# Fitting a nanobody to the helices of SPINDLY

The starting design is a nanobody that rests against a mostly helical surface of SPINDLY, a UDP-N-acetylglucosamine--peptide N-acetylglucosaminyltransferase from Salvia splendens. Nothing here is measured: every structure and outcome is a computed prediction.

Target sequence: MYQKALKADPTYKLAAECLAIVLTDLGTSLKLAGNTQEGIQKYYEAVKIDPHYDPAYYNLGVVYSEMMQYDTTLNCYEKAAIERPMYVEAYCNMGVIYKNRGDLESAIAYV

Starting nanobody: DVQLQASGGGSVQAGGSLRLSCVASQNDSIFVWMGWYRQVPGSQRERVALIVGDRTRYAGSVEGRFTISRDNAKNSIYLQMNNLKPEDSAVYYCRAEDYGDYWGQGTQVTVSS

Computed backbone of the complex, before any changes:
């Protein structure tokens, strides 16, 4: 029961990291099976368990980009980049979105 | 259905201190991403402080002077602002993010020289 174990014990922190990985993988499997909203729900559950698990933020960005919801996409990629400063894929994808909008100052900042 | 209530603004002389508060209406949920933003008329809203889980980040212009903190029991965040400068004058907004993206209505901070 990870809920009781999620207090600031190093052992429970590792358990939270493991659960975030599993939830994120489940979210991706659900998305690929066509259950996009359920997949998104699992990504959000992952970040609630481990707020610093950058792959979940990145995958949220990917799914929202596929849904053409680019404002939400940018927000998700920015969070991924905050959690992982050298997140090349997130920065590149943000740069493309800003370039397509004509915001070259923001696009250059992320390329 | 989350509503954020920001308060604690006011007028203060340079070098003074203020403490801003932001209370979320929903007390059953802990927001992962909470922060303070500020806006001067004619400028874009800028992030001042961010708290994510147990980690905090600050804009360079306020680092060392401002401290963000969280009280999960009250579903609240705070911004302690010390050594205030006239350029800190702005409307300050709190923001909370989970499944949604929620903003408070803002509280005015005015620092006179």
């Amino acid at each position: 029961m990870y809920q009781k174990a999620l207090k600031a014990d190093p052992t429970y922190k590792l358990a939270a990291e493991c659960l975030a990985i599993v939830l994120t993988d489940l979210g991706t499997s659900l998305k690929l099976a066509g259950n996009t909203q359920e997949g998104i729900q699992k990504y959000y559950e992952a970040v609630k368990i481990d707020p610093h698990y950058d792959p979940a933020y990145y995958n949220l960005g990917v799914v929202y980009s596929e849904m053409m919801q680019y404002d939400t996409t940018l927000n998700c990629y920015e969070k991924a980049a905050i959690e992982r400063p050298m997140y090349v894929e997130a920065y590149c994808n943000m740069g493309v979105i800003y370039k397509n909008r004509g915001d070259l100052e923001s696009a250059i900042a992320y390329v | 259905d989350v509503q954020l209530q920001a308060s604690g603004g006011g007028s203060v002389q340079a070098g003074g201190s203020l403490r801003l508060s932001c209370v979320a209406s929903q007390n059953d949920s802990i927001f992962v991403w909470m922060g303070w933003y500020r806006q001067v008329p004619g400028s874009q809203r800028e992030r001042v402080a961010l708290i994510v889980g147990d980690r905090t980040r600050y804009a360079g212009s306020v680092e060392g002077r401002f401290t963000i903190s969280r009280d999960n029991a009250k579903n609240s965040i705070y911004l302690q602002m010390n050594n205030l400068k006239p350029e800190d004058s702005a409307v300050y907004y709190c923001r909370a993010e989970d499944y949604g993206d929620y903003w408070g209505q803002g509280t005015q901070v005015t620092v006179s020289s």

Numbering runs sequentially along each chain, without an antibody scheme. In the nanobody's first binding loop, CDR1, Trp33 lies against the target's Tyr57, Lys79, Ile82 and Glu83. Framework Arg47 and CDR2's Arg55 form salt bridges with target Glu78 and Glu83, respectively, while CDR3 reaches target Tyr44, Asn75 and Lys79. Each round mutates the current lead, the best nanobody so far, beginning with this one.

## 1. Positions 29 and 32

What happens with phenylalanine in place of Ser29 and leucine in place of Val32? In CDR1, the serine grazes target Lys48 and the valine rests on target Pro51.

Predicted binding is weaker, and the model cannot place the variant reliably. Both side chains grow, so crowding is one possible cause.

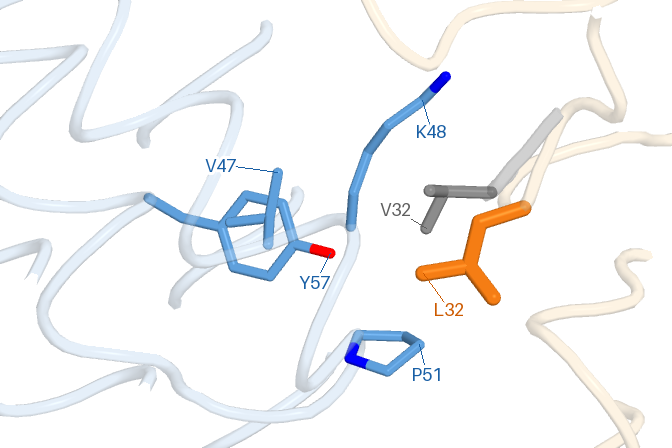
Leucine in place of Val32 near target Val47, Lys48 and Pro51, with the old side chain gray, the new one orange and target residues blue. Only one of the repeated predictions is pictured each time, with dashes for its possible hydrogen bonds; the text counts only contacts that most of the models share.

## 2. Positions 52 and 53

How does CDR2 take tyrosine in place of Val52 and threonine in place of Gly53? Both original residues brush target His52, and the valine also skims target Glu83.

The variant scores below the current lead and has no dependable pose. The loop may lack room for a ring or need glycine's flexibility.

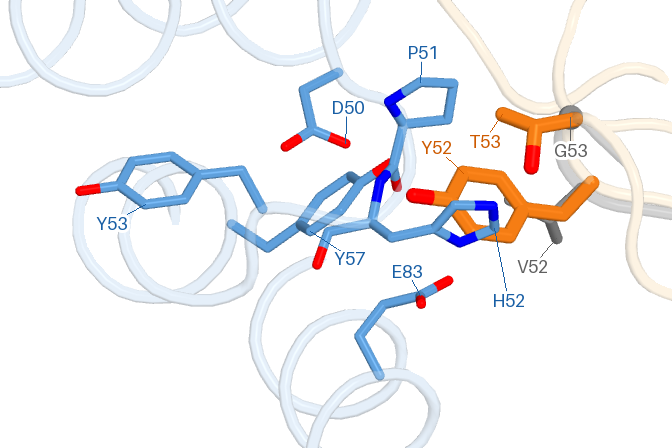
Tyrosine in place of Val52 and threonine in place of Gly53, near target His52, Tyr57 and Glu83.

## 3. Positions 97 and 99

What follows from glutamine in place of both Glu97 and Tyr99 in CDR3? The glutamate hydrogen-bonds to target Asn75 and leans on target Lys79, while the tyrosine lies against target Tyr44.

By the model, this design is more likely to bind, and it becomes the current lead with both mutations. The glutamines keep the same contacts, which leaves the gain unexplained. A neutral amide can evidently make the modelled bond to Asn75.

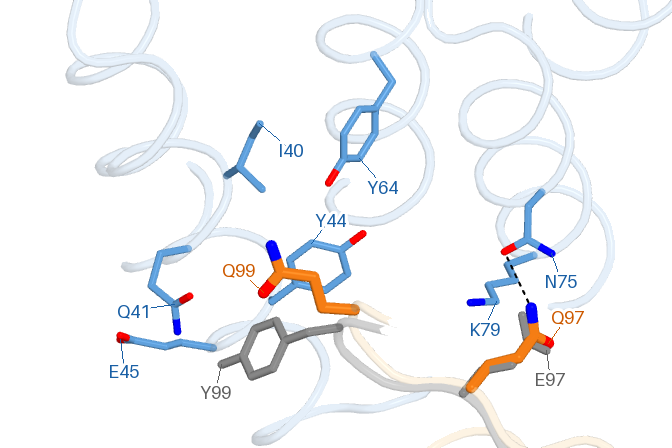
Glutamine in place of Glu97 and Tyr99, near target Tyr44, Asn75 and Lys79.

## 4. Positions 52 and 95

What about threonine in place of Val52 and serine in place of Arg95? In the current lead, the valine sits against target His52, and the CDR3 arginine only just reaches target Asn75.

Predicted binding is much weaker, with no reliable pose. Threonine resembles valine in shape but is polar, and serine removes length and charge. Either change could be responsible.

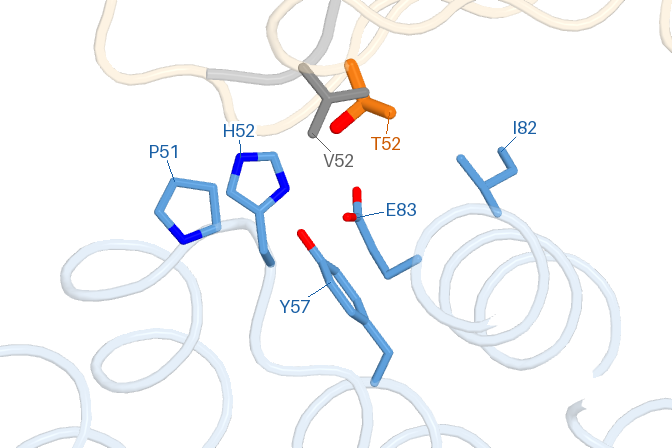
Threonine in place of Val52, near target Pro51, His52 and Tyr57.

## 5. Positions 50 and 95

How does the design fare with phenylalanine in place of Leu50 and tyrosine in place of Arg95? The CDR2 leucine meets target Ile82, and the arginine grazes target Asn75.

The pair is predicted to be harmful. Phe50 still meets Ile82, and Tyr95 hydrogen-bonds to Asn75 and target Lys79. Nanobody Tyr37 also bonds to Asn75, and nanobody Gln44 reaches target Tyr98 and Arg101. However, the nanobody loses its bonds from Asp54 to target His52 and from Gln97 to Asn75, along with Trp33's contact with target Glu83. The new contacts apparently fail to repay those losses.

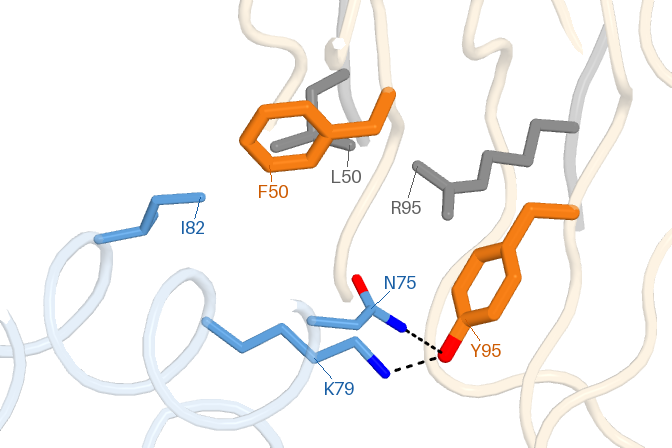
Tyrosine in place of Arg95 and phenylalanine in place of Leu50, near target Asn75, Lys79 and Ile82.

## 6. Positions 95 and 97

What comes of alanine in place of Arg95 and valine in place of Gln97? The arginine skims target Asn75, while the glutamine hydrogen-bonds to it and rests on target Lys79.

This variant scores far below the current lead. The pose shifts: Ala95 has no lasting contact, Val97 lies against target Tyr44 and Lys79, and nanobody Trp33 leaves target Glu83. Neither new side chain can hydrogen-bond, which may be costly beside polar Asn75.

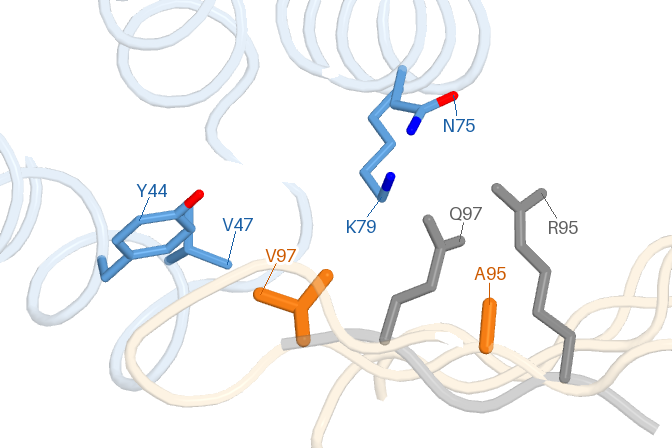
Valine in place of Gln97 and alanine in place of Arg95, near target Tyr44, Asn75 and Lys79.

## 7. Positions 54 and 55

How does CDR2 respond to asparagine in place of Asp54 and isoleucine in place of Arg55? The aspartate hydrogen-bonds to target His52, and the arginine lies against that histidine while forming a salt bridge with target Glu83.

The model finds binding much less likely and settles on no pose. Isoleucine may suit this polar patch poorly, though the asparagine could matter too.

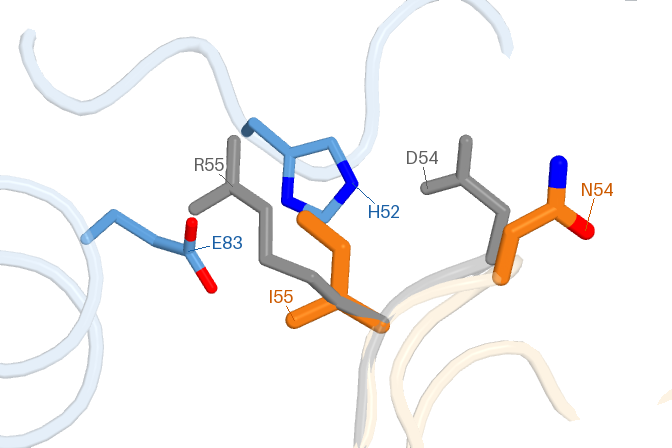
Isoleucine in place of Arg55 and asparagine in place of Asp54, near target His52 and Glu83.

## 8. Positions 57 and 95

What happens with histidine in place of Arg57 and proline in place of Arg95? CDR2's Arg57 rests on target Ile82 and hydrogen-bonds to its backbone, while Arg95 brushes target Asn75.

Predicted binding is far weaker, and the placement is uncertain. Histidine lacks arginine's reach, and proline may distort the base of CDR3.

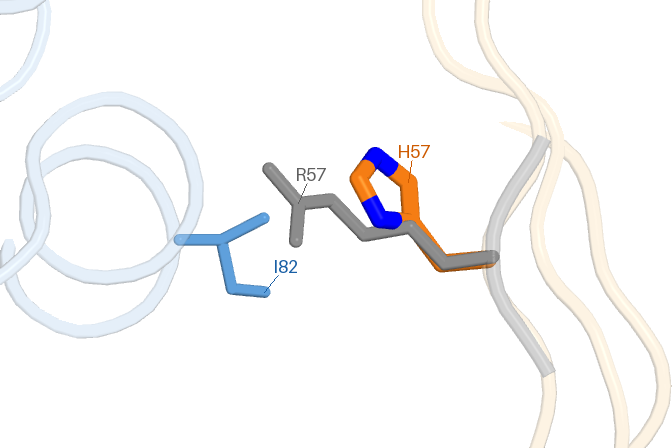
Histidine in place of Arg57, near target Ile82.

## 9. Positions 30 and 33

What does CDR1 make of tyrosine in place of Ile30 and glutamine in place of Trp33? The isoleucine skims target Lys48. The tryptophan hydrogen-bonds to target Tyr57 and lies against it and target Lys79, Ile82 and Glu83.

Together the mutations are predicted to be very harmful, leaving no trustworthy pose. Losing a broad aromatic face is a plausible cause, but the tyrosine's share is unknown.

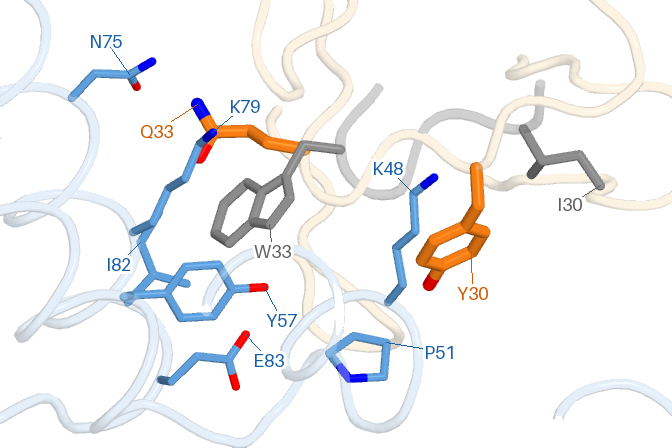
Glutamine in place of Trp33 and tyrosine in place of Ile30, near target Lys48, Tyr57, Lys79 and Ile82.

## 10. Positions 57 and 98

What about isoleucine in place of Arg57 and methionine in place of Asp98? The arginine lies on target Ile82 and bonds to its backbone, and the CDR3 aspartate lightly touches target Tyr44 and Lys79.

The design scores well below the current lead and cannot be placed with confidence. Like histidine in round 8, isoleucine may lack the reach needed at position 57, although both arrive with a second mutation.

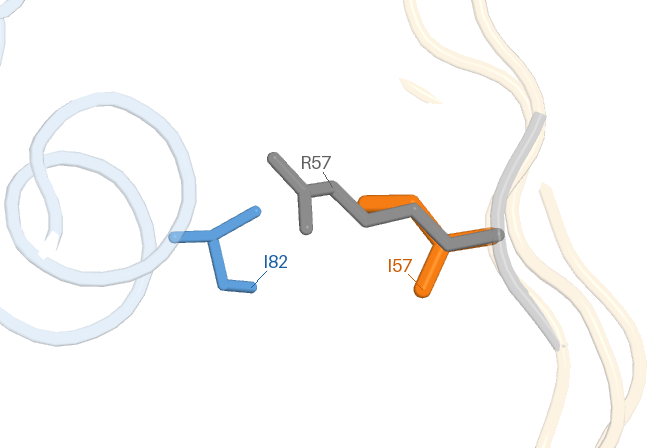
Isoleucine in place of Arg57, near target Ile82.

## 11. Positions 32 and 52

What follows from isoleucine in place of Val32 and methionine in place of Val52? The first valine rests on target Lys48 and Pro51, the second on target His52.

Binding is much less likely by the model, and no clear pose emerges. Both sites stay hydrophobic, so size or shape may be the difficulty.

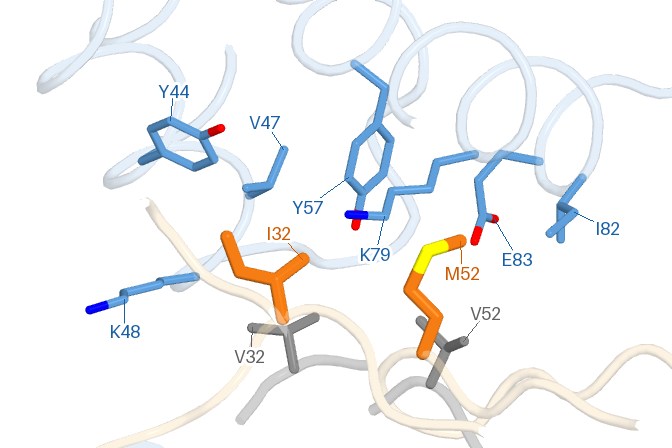
Methionine in place of Val52 and isoleucine in place of Val32, near target Val47, Lys48, Tyr57 and Lys79.

## 12. Positions 50 and 52

How does CDR2 fare with alanine in place of Leu50 and leucine in place of Val52? The original residues lie against target Ile82 and His52, respectively.

Predicted binding is far weaker, without a settled pose. Alanine may leave a gap beside Ile82. The earlier changes at position 52 also suggest a preference for valine, though none is tested alone.

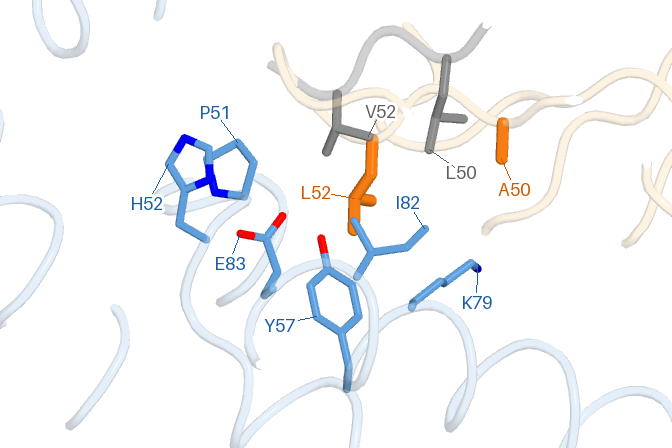
Leucine in place of Val52 and alanine in place of Leu50, near target His52, Tyr57 and Ile82.

## 13. Positions 54 and 99

What comes of threonine in place of both Asp54 and Gln99? The aspartate hydrogen-bonds to target His52, and the glutamine rests on target Tyr44.

The model predicts considerable harm and offers no reliable pose. Threonine may be a poor substitute in the bond to His52, or too short to reach Tyr44.

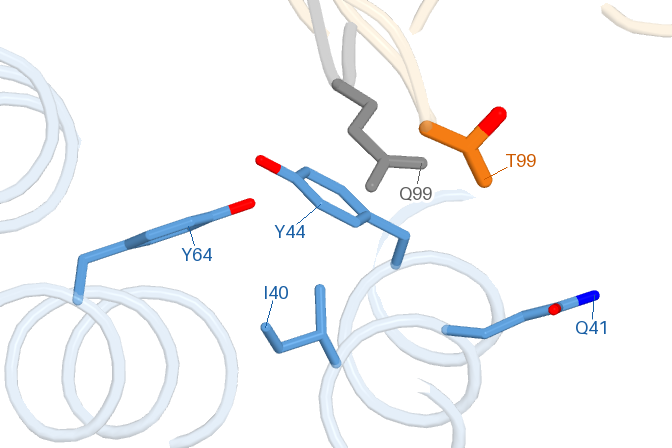
Threonine in place of Gln99, near target Gln41, Tyr44 and Tyr64.

## 14. Positions 54 and 97

What happens with serine in place of Asp54 and aspartate in place of Gln97? Asp54 bonds to target His52, while Gln97 bonds to target Asn75 and leans on target Lys79.

The variant scores below the current lead. Asp97 keeps the Asn75 bond and gains a salt bridge and a backbone hydrogen bond with Lys79. Ser54 has no stable contact, however, and nanobody Val32 leaves target Lys48. These losses may outweigh the new charge pair.

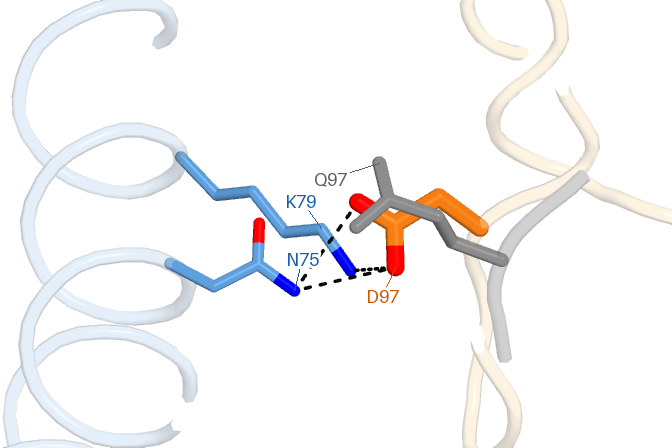
Aspartate in place of Gln97, near target Asn75 and Lys79.

## 15. Positions 33 and 34

How does CDR1 take tyrosine in place of Trp33 and glutamine in place of Met34? The tryptophan bonds to target Tyr57 and also meets target Lys79, Ile82 and Glu83. The methionine has no lasting target contact.

Predicted binding is much weaker, and the pose is unresolved. Position 34 usually faces a nanobody's core, so a polar residue there could unsettle the loop whatever the tyrosine does.

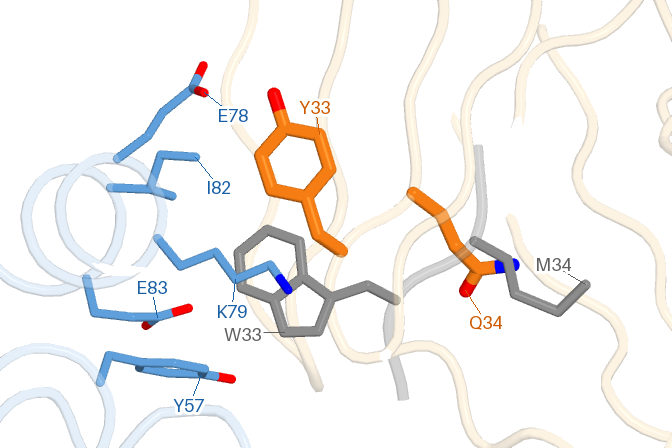
Tyrosine in place of Trp33 and glutamine in place of Met34, near target Tyr57, Lys79 and Ile82.

## 16. Positions 33 and 55

What about phenylalanine in place of Trp33 and glutamine in place of Arg55? The tryptophan bonds to target Tyr57 and spans target Lys79, Ile82 and Glu83. The arginine rests on target His52 and forms a salt bridge with Glu83.

Predicted binding is far stronger, and both mutations enter the current lead. The nanobody shifts, placing Phe33 against target Tyr44, Asn75 and Cys76, and Gln55 against Ile82. Its Val32 trades target Pro51 for Tyr44 and Val47, and its Tyr37 bonds to Asn75, while its Val52 and Asp54 release His52.

The smaller, nonpolar ring may fit between the helices, and losing the salt bridge may free the nanobody to move. Neither mutation can be credited alone.

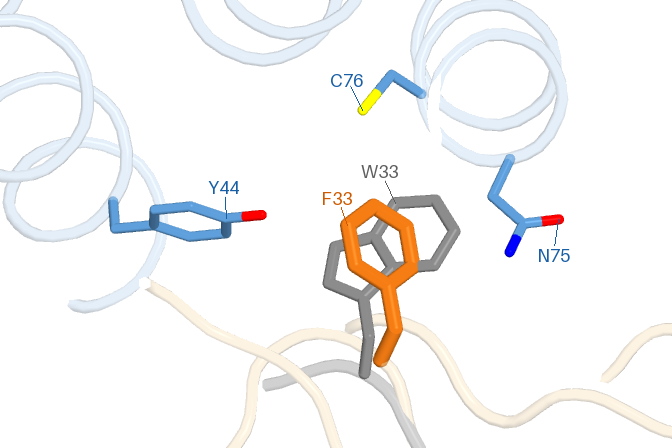
Phenylalanine in place of Trp33, near target Tyr44, Asn75 and Cys76.

## 17. Positions 33 and 53

What follows from tryptophan in place of Phe33 and lysine in place of Gly53? The phenylalanine lies against target Tyr44, Asn75 and Cys76, and the glycine grazes target Pro51.

This design scores far below the current lead, with no dependable pose. Tryptophan may be too large for the new site, or CDR2 may need its glycine, as round 2 also allows.

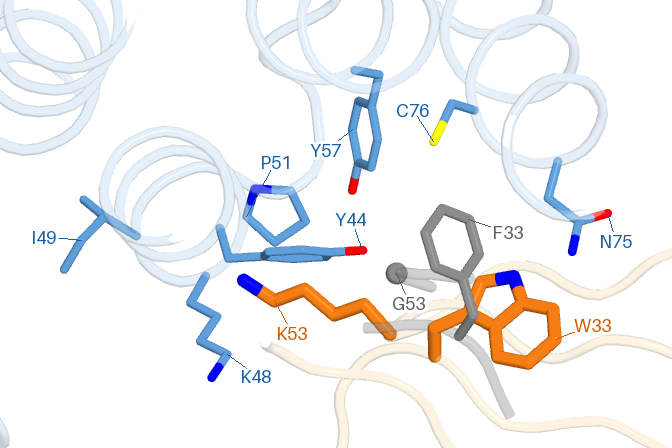
Tryptophan in place of Phe33 and lysine in place of Gly53, near target Tyr44, Pro51, Asn75 and Cys76.

## The resulting design

The best design overall comes from round 16 and carries Phe33, Gln55, Gln97 and Gln99. It scores far above the start, and its predicted interface is moderately confident.

Final nanobody: DVQLQASGGGSVQAGGSLRLSCVASQNDSIFVFMGWYRQVPGSQRERVALIVGDQTRYAGSVEGRFTISRDNAKNSIYLQMNNLKPEDSAVYYCRAQDQGDYWGQGTQVTVSS

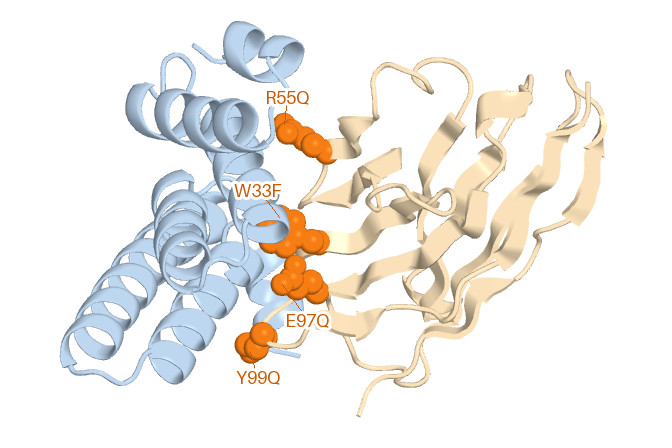
The whole final complex, with the target pale blue, the nanobody pale orange and side chains that differ from the start as orange spheres.

## What this target wants

The predictions favor compact nonpolar side chains against the target's helices. The nanobody's Phe33 meets Tyr44, Asn75 and Cys76, its Val32 meets Tyr44, Val47 and Lys48, its Leu50 meets Asn75, and its Val52 meets Tyr57 and Lys79.

Around these they favor polar partners. Nanobody Tyr37 and Arg47 hydrogen-bond to target Asn75, and nanobody Arg95 and Gln97 to target Thr72. The nanobody's Arg47 and Arg57 form salt bridges with target Glu78, and its Asp98 with target Lys48. Its neutral Gln55 and Gln99 rest on target Ile82 and Gln41, respectively.

The predictions discourage enlarging Val32 or Gly53 and replacing Leu50, Val52, Arg57 or Arg95, although all this evidence comes from paired mutations. Nanobody Asp54 ends up near the like charge of target Glu83, but its replacements, all tried in the earlier pose, belong to designs that score lower. Extra hydrogen bonds or salt bridges are not enough in themselves, as the model appears to favor the fit of the whole surface.